Client: How does a binder grip a surface that mixes aromatic rings, charged side chains and exposed backbone? My target is a nucleotidyltransferase domain-containing protein from Anaerolineae, and I have an 85-residue minibinder.

Target: MTEQLTPSLSNEIVRRIRATAEPEKIILFGSQARGESTANSDLDLFIIINSDLPRYKRAVPFYQALAGLGKAKDIVVYTPAEVAEWQTASCSLVATVLREGQVLYENQS

Starting binder: MKYLRRQFRFLKQEARENPLARELAKEPIELIERLFEEVDSKSGGELDEMQVKAASLIPEALYEAVSKIEANGVEVNKELRAFVQ

The predicted pose of the binder on its target:
């Protein structure tokens, strides 16, 4: 059975992430964003946020924050500067996420 | 965990193409494969716990492998290098 991300689950994801840190943007990507998901599909999230951590250490707090949602997760965290650097590389993950992703939250500072 | 698997594929590609990288990354690669096997074997709350553990341990093993490889004058894929910096 194909199941789309419900507004309730989307709001809870955003709430938990924002309780951990304030991102510039949260983007759903992968099969869920393309409408190709099944009940067992991963929850693929791209989080844009300033961070003092090396890229490889940034996702752990968000994996912790999102535990218990009943979905396998794939969490990728980039800074705005890193997004700007990679967005024009057409084969990069960043370019793919920006092209195909569904924005769940955007900070309107 | 597809993003981490992507980074791991870059490491494995380097090891396949370069005998020195293969030797230097042998132990980190074996650890990462075991961690992904554990993730693949879990469901429910155990999956949540294993994903948190893997999200901490796999990137550190990637960092260790890349550090060893580049300390010996071999450059890895630029996306992988950027990931561990």
């Amino acid at each position: 059975m194909t199941e789309q991300l419900t507004p309730s689950l989307s709001n809870e994801i955003v709430r938990r992430i924002r309780a951990t840190a304030e991102p510039e943007k949260i983007i759903l990507f992968g099969s869920q964003a393309r409408g190709e998901s099944t009940a067992n599909s991963d929850l693929d999230l791209f989080i844009i946020i300033n961070s003092d951590l090396p890229r490889y250490k940034r996702a752990v707090p968000f994996y912790q924050a999102l535990a218990g949602l009943g979905k396998a997760k794939d969490i990728v965290v980039y800074t705005p500067a890193e997004v700007a650097e990679w967005q024009t590389a057409s084969c990069s993950l960043v370019a793919t996420v920006l092209r195909e992703g569904q924005v769940l939250y955007e900070n309107q500072s | 965990m597809k993003y981490l698997r992507r980074q791991f594929r870059f490491l494995k590609q380097e090891a396949r193409e370069n005998p020195l990288a293969r030797e230097l990354a042998k132990e980190p690669i074996e650890l990462i494969e075991r961690l992904f096997e554990e993730v693949d074997s879990k469901s429910g709350g155990e999956l949540d716990e294993m994903q948190v553990k893997a999200a901490s341990l796999i990137p550190e093993a990637l960092y260790e492998a890349v550090s060893k490889i580049e300390a010996n004058g071999v450059e890895v894929n630029k996306e992988l290098r950027a990931f561990v910096q």

Consultant: It has to cover the greasy patches while giving buried polar groups new partners in place of water. Here the binder's N-terminus meets a target strand at Lys73 and Asp74, its third helix lies across target Tyr63 and Tyr56, and its fourth reaches Tyr56 and Trp86. All structures and outcomes are computed, with no experimental confirmation. Each trial is compared with the working design, meaning the best so far.

Client: What happens with I58M+P59L?

Consultant: The modelled interface deteriorates sharply. Both positions lie in the binder's third helix. Residue 58 has no stable target contact before or after, and Leu59 rests against target Tyr56 as proline does. Farther away, contacts rearrange: binder Met1 loses its hold on target Tyr63 and Lys73, and binder Tyr3 gains packing but loses its hydrogen bond to target Tyr78. The binder may be shifting, though this trial cannot say which edit is responsible.

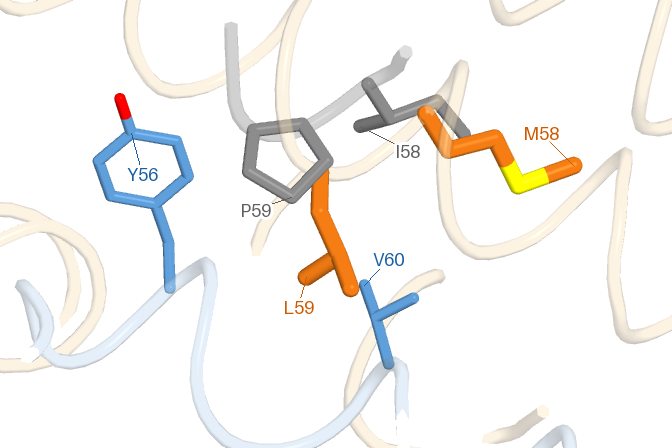
I58M+P59L near target Tyr56 and Val60, with old side chains in gray, new ones in orange and target residues in blue. Only one of the repeated predictions is pictured each time, with dashes for its possible hydrogen bonds; the text goes by what most predictions agree on, which may be fewer bonds.

Client: And V52A, in the same helix?

Consultant: It underperforms in silico. Binder Val52 fits against target Tyr63 and Gln64, whereas alanine only grazes Tyr63. Trimming the branched side chain probably leaves useful surface uncovered.

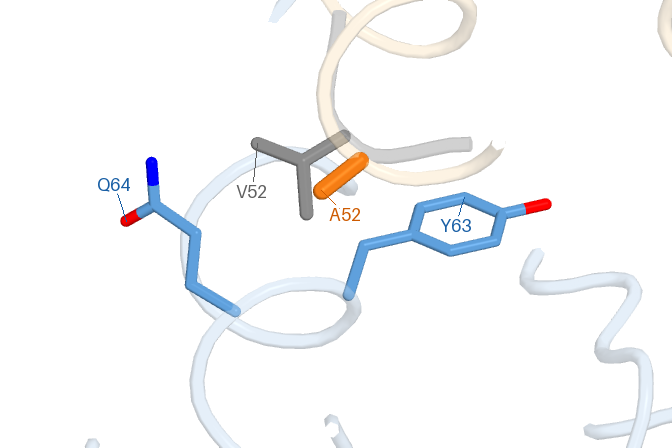
V52A beside target Tyr63 and Gln64.

Client: What about V84I, in the fourth helix?

Consultant: The modelled interface is essentially unchanged. Valine and isoleucine both just brush target Tyr56, so the extra carbon seems to find little to do. Valine stays.

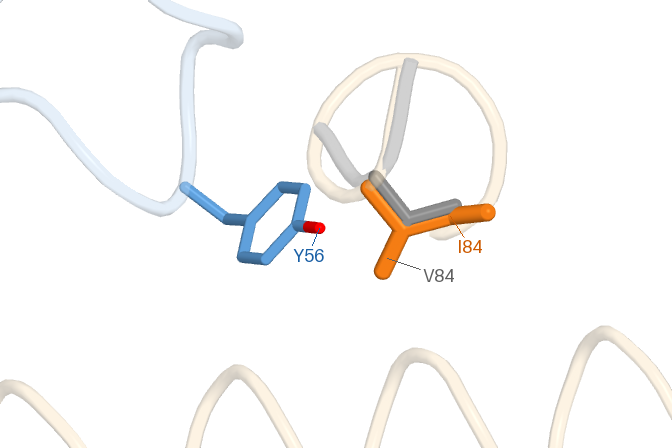
V84I with target Tyr56.

Client: How does K2S fare, at the start of the first helix?

Consultant: It performs about the same in silico and is not kept. Serine gives up the salt bridge to target Asp44 but retains the backbone hydrogen bond to Asp74, while the backbone of binder Met1 gains a bond to target Asp42. Either the salt bridge contributes little or the new bond compensates.

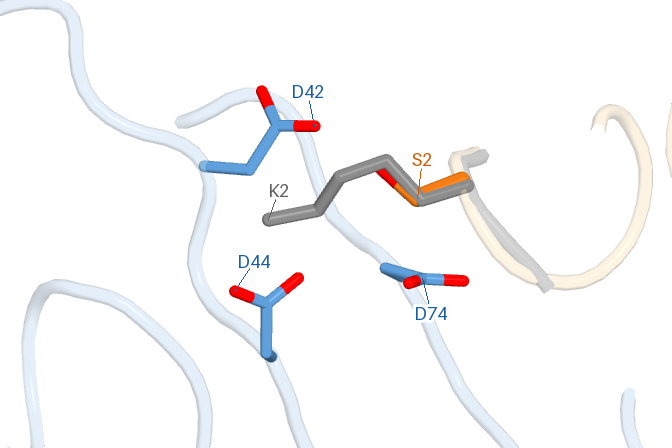
K2S among target Asp42, Asp44 and Asp74.

Client: What does P59L do alone?

Consultant: It underperforms in silico by a wide margin. Binder Pro59 sits against target Tyr56, but with leucine the binder cannot be placed reliably, so there are no new contacts to interpret. Leucine is therefore damaging even without I58M, perhaps because it is too bulky for this spot.

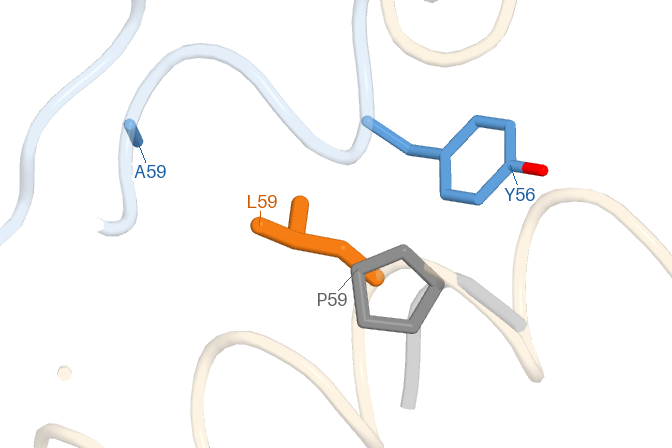
P59L near target Tyr56 and Ala59.

Client: And Q85K, at the binder's C-terminus?

Consultant: The modelled interface holds steady. Like glutamine, lysine only skims target Pro54 and Arg55, and its charge finds no partner. The edit is not carried forward.

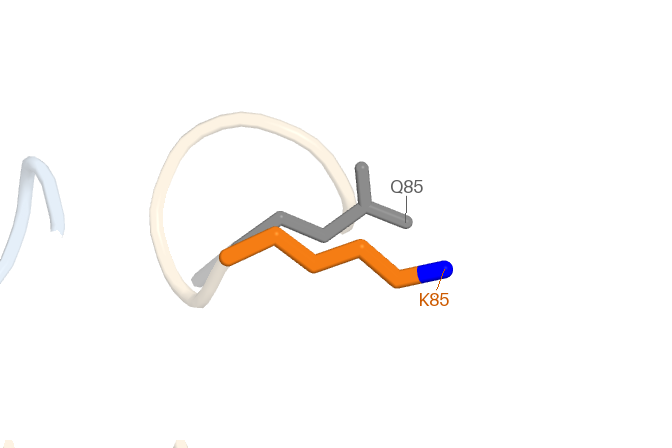
Q85K, with no target residue near enough to draw.

Client: What about Q85M?

Consultant: It comes out level in silico, so glutamine stays. Methionine keeps a faint touch on target Pro54 and loses the one on Arg55. With polar, charged and greasy side chains faring alike, this position appears peripheral.

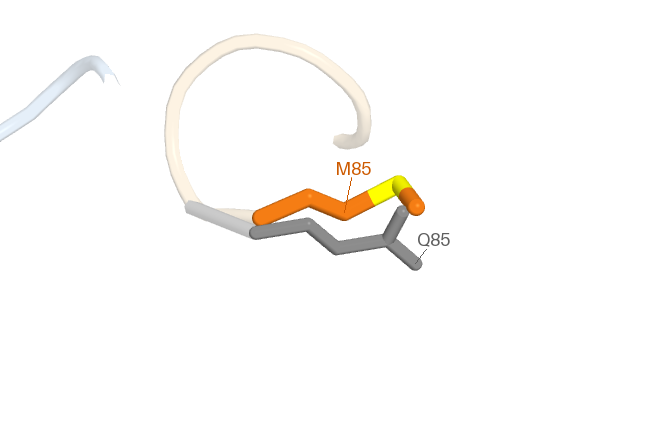
Q85M, with no target residue within drawing range.

Client: What comes of Y3Q+E60K?

Consultant: The modelled interface deteriorates. In the binder's first helix, Gln3 keeps the backbone bond to target Asp74 and contact with Val76 and Leu93, but lacks tyrosine's hydrogen bond to Tyr78. In the third helix, Glu60 lightly touches target Tyr56 and Lys57, while Lys60 brushes only Tyr56. Losing the ring could hurt, as could placing a positive charge near Lys57, and the trial does not separate the two.

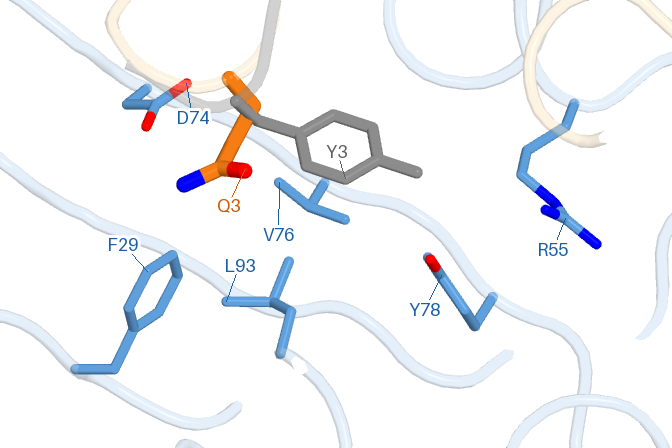
Y3Q with target Asp74, Val76, Tyr78 and Leu93.

Client: And V52S+V84Q?

Consultant: This pair heavily underperforms in silico. Binder Ser52 hardly reaches target Tyr63 and Gln64, where valine sits snugly, and binder Met1 and Gln51 also come off Tyr63. Residue 84 remains at the fringe of target Tyr56, and a new backbone bond from binder Ala82 to target Arg55 does not rescue the design. Given V52A, I suspect the small, polar serine, though neither edit is tested alone.

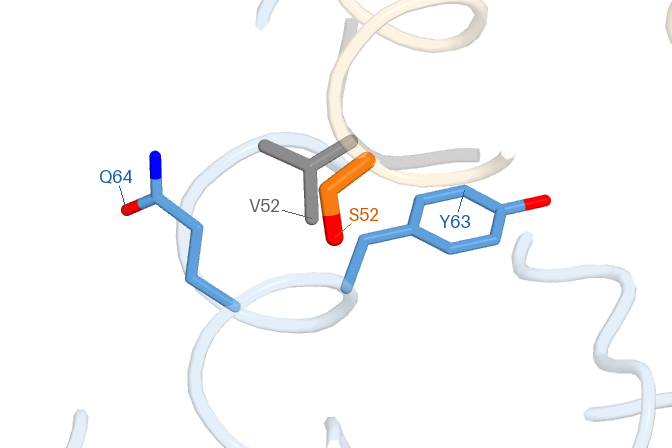
V52S beside target Tyr63 and Gln64.

Client: How does P59G fare?

Consultant: The modelled interface improves, and this becomes the working design. Glycine only grazes target Tyr56, where proline packs against it, and binder Met1 loses contact with target Tyr63, so the contacts do not explain the gain. One inference fits leucine, proline and glycine alike: space is tight here, and less bulk lets the helix settle. Removing proline may also ease strain in the helix.

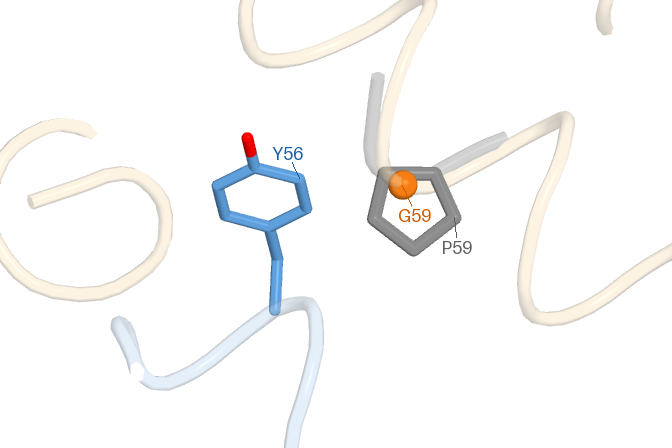
P59G next to target Tyr56.

Client: What happens with R16K+Y63H?

Consultant: The pair outperforms the working design in silico, and both edits join Gly59. Binder residue 16, in the first helix, has no lasting target contact either way. At binder position 63, in the third helix, histidine lies against target Tyr56 just as tyrosine does. Meanwhile binder Met1 regains the target's own Tyr63, and binder Gln51 loses contact with target Ala72. The smaller ring may fit better, but neither edit can take the credit alone.

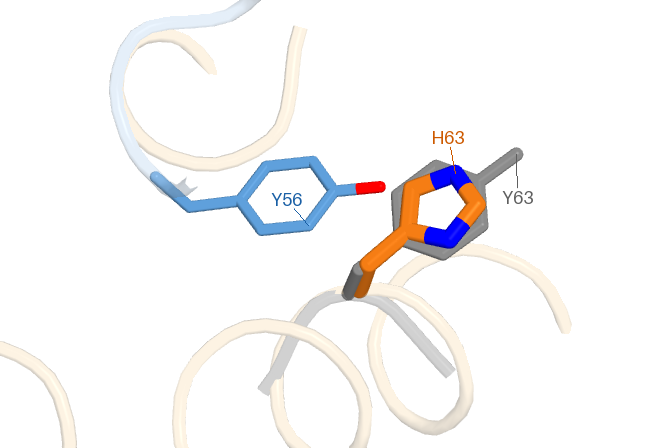
Y63H on the binder, beside target Tyr56.

Client: And Q51E, in the third helix?

Consultant: The modelled interface improves, so the working design takes on Glu51. Like glutamine, it contacts target Tyr63 and hydrogen-bonds to the backbone of Lys73. It also packs against that lysine and forms a salt bridge with it, while binder Met1 recovers a backbone bond to the same residue. The likely benefit is a complementary charge added with almost no change in shape.

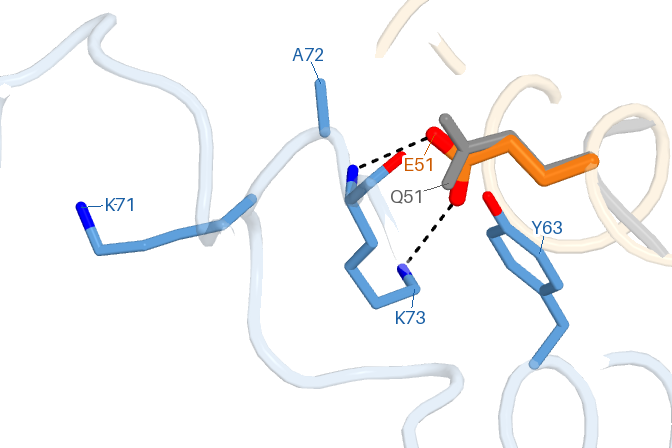
Q51E with target Tyr63, Lys71, Ala72 and Lys73.

Client: What about A55I, one helical turn along?

Consultant: It underperforms in silico. Binder Ala55 touches target Tyr63. Isoleucine keeps that contact and adds target Val60, and binder Glu60 gains a hydrogen bond to target Tyr56. Those additions do not account for the decline. Possibly a bulky, beta-branched residue crowds the site or suits the helix less well than alanine.

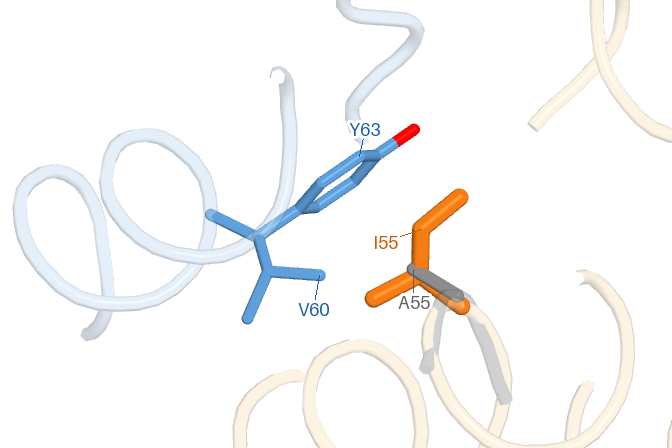
A55I near target Val60 and Tyr63.

Client: What does K2R do?

Consultant: It leaves the modelled interface about where it is, and lysine stays. Arginine reproduces the salt bridges that binder Lys2 now makes with target Asp42 and Asp44, along with the backbone bond to Asp74. Since serine is also tolerated, the backbone may matter more here than the side chain.

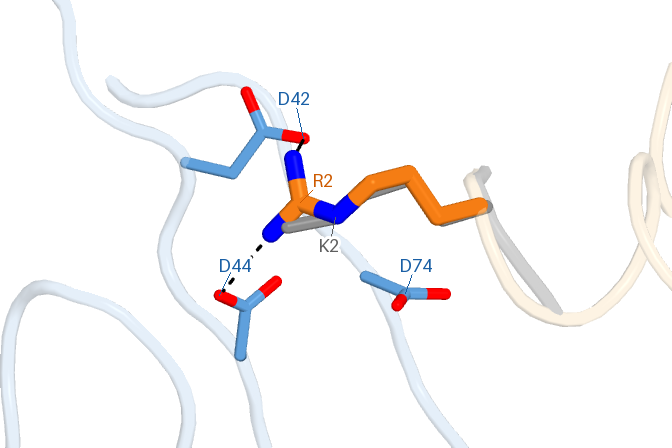
K2R among target Asp42, Asp44 and Asp74.

Client: And Y3M+E51S?

Consultant: The modelled interface deteriorates severely. Binder Tyr3 lies against target Val76, Tyr78 and Leu93 and hydrogen-bonds to Asp74 and Tyr78, but methionine retains only Val76. Binder Ser51 still touches target Tyr63 but loses glutamate's packing, hydrogen bond and salt bridge with Lys73. Binder Lys78 also leaves target Trp86. New hydrogen bonds from binder Met1 and Asp48 evidently fail to compensate, and either edit could be costly.

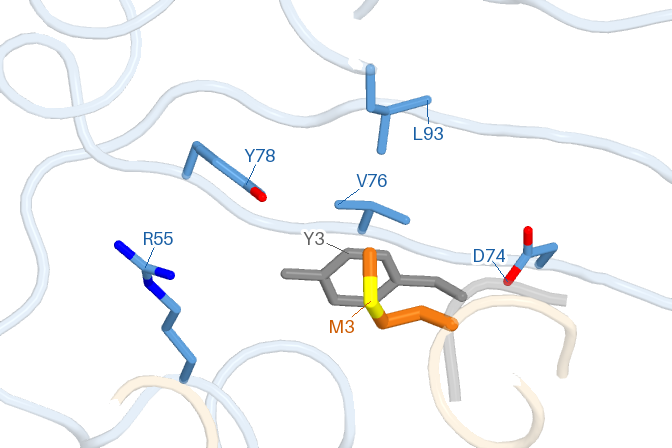
Y3M with target Asp74, Val76, Tyr78 and Leu93.

Client: How does Y3K fare?

Consultant: It greatly underperforms in silico. Lysine preserves the backbone bond to target Asp74 but loses the packing on Val76, Tyr78 and Leu93 and the hydrogen bond to Tyr78. Binder Lys78 again parts from target Trp86. This trial isolates position 3, and suggests that a flexible, charged chain cannot replace an aromatic ring on this largely hydrophobic patch.

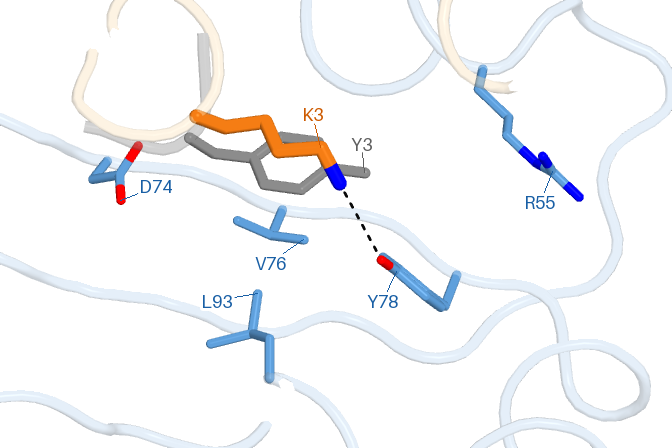
Y3K with target Arg55, Asp74, Val76, Tyr78 and Leu93.

Client: Which design comes out best overall?

Consultant: The one carrying R16K+Q51E+P59G+Y63H. It far outperforms the starting binder in silico, and its interface is predicted with confidence.

Final binder: MKYLRRQFRFLKQEAKENPLARELAKEPIELIERLFEEVDSKSGGELDEMEVKAASLIGEALHEAVSKIEANGVEVNKELRAFVQ

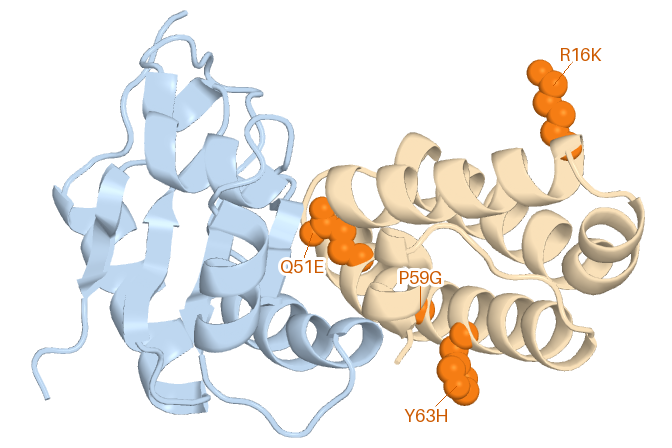
The final complex, with the target in pale blue, the binder in pale orange and side chains that differ from the start as orange spheres.

Client: So what does this target want from a binder?

Consultant: The predictions favor tyrosine at binder position 3, covering target Val76 and Leu93 and hydrogen-bonding to Tyr78, while the backbone of binder residues 1 to 3 engages target Lys73 and Asp74. Along the third helix, they favor glutamate at 51 to pair with target Lys73, and valine at 52 and a small alanine at 55 against target Tyr63. Near target Tyr56 they favor glycine at 59 and histidine at 63, though the histidine is supported only together with R16K. Binder Leu47, Asp48, Ser56, Lys78 and Phe83 also make modelled contacts, but no trial tests them.

The predictions argue against leucine at 59, isoleucine at 55, shrinking Val52 and replacing Tyr3 with a flexible chain. Binder positions 2, 84 and 85 tolerate the single edits tried, without gain. Overall, they favor matching size and charge to each spot over simply adding contacts.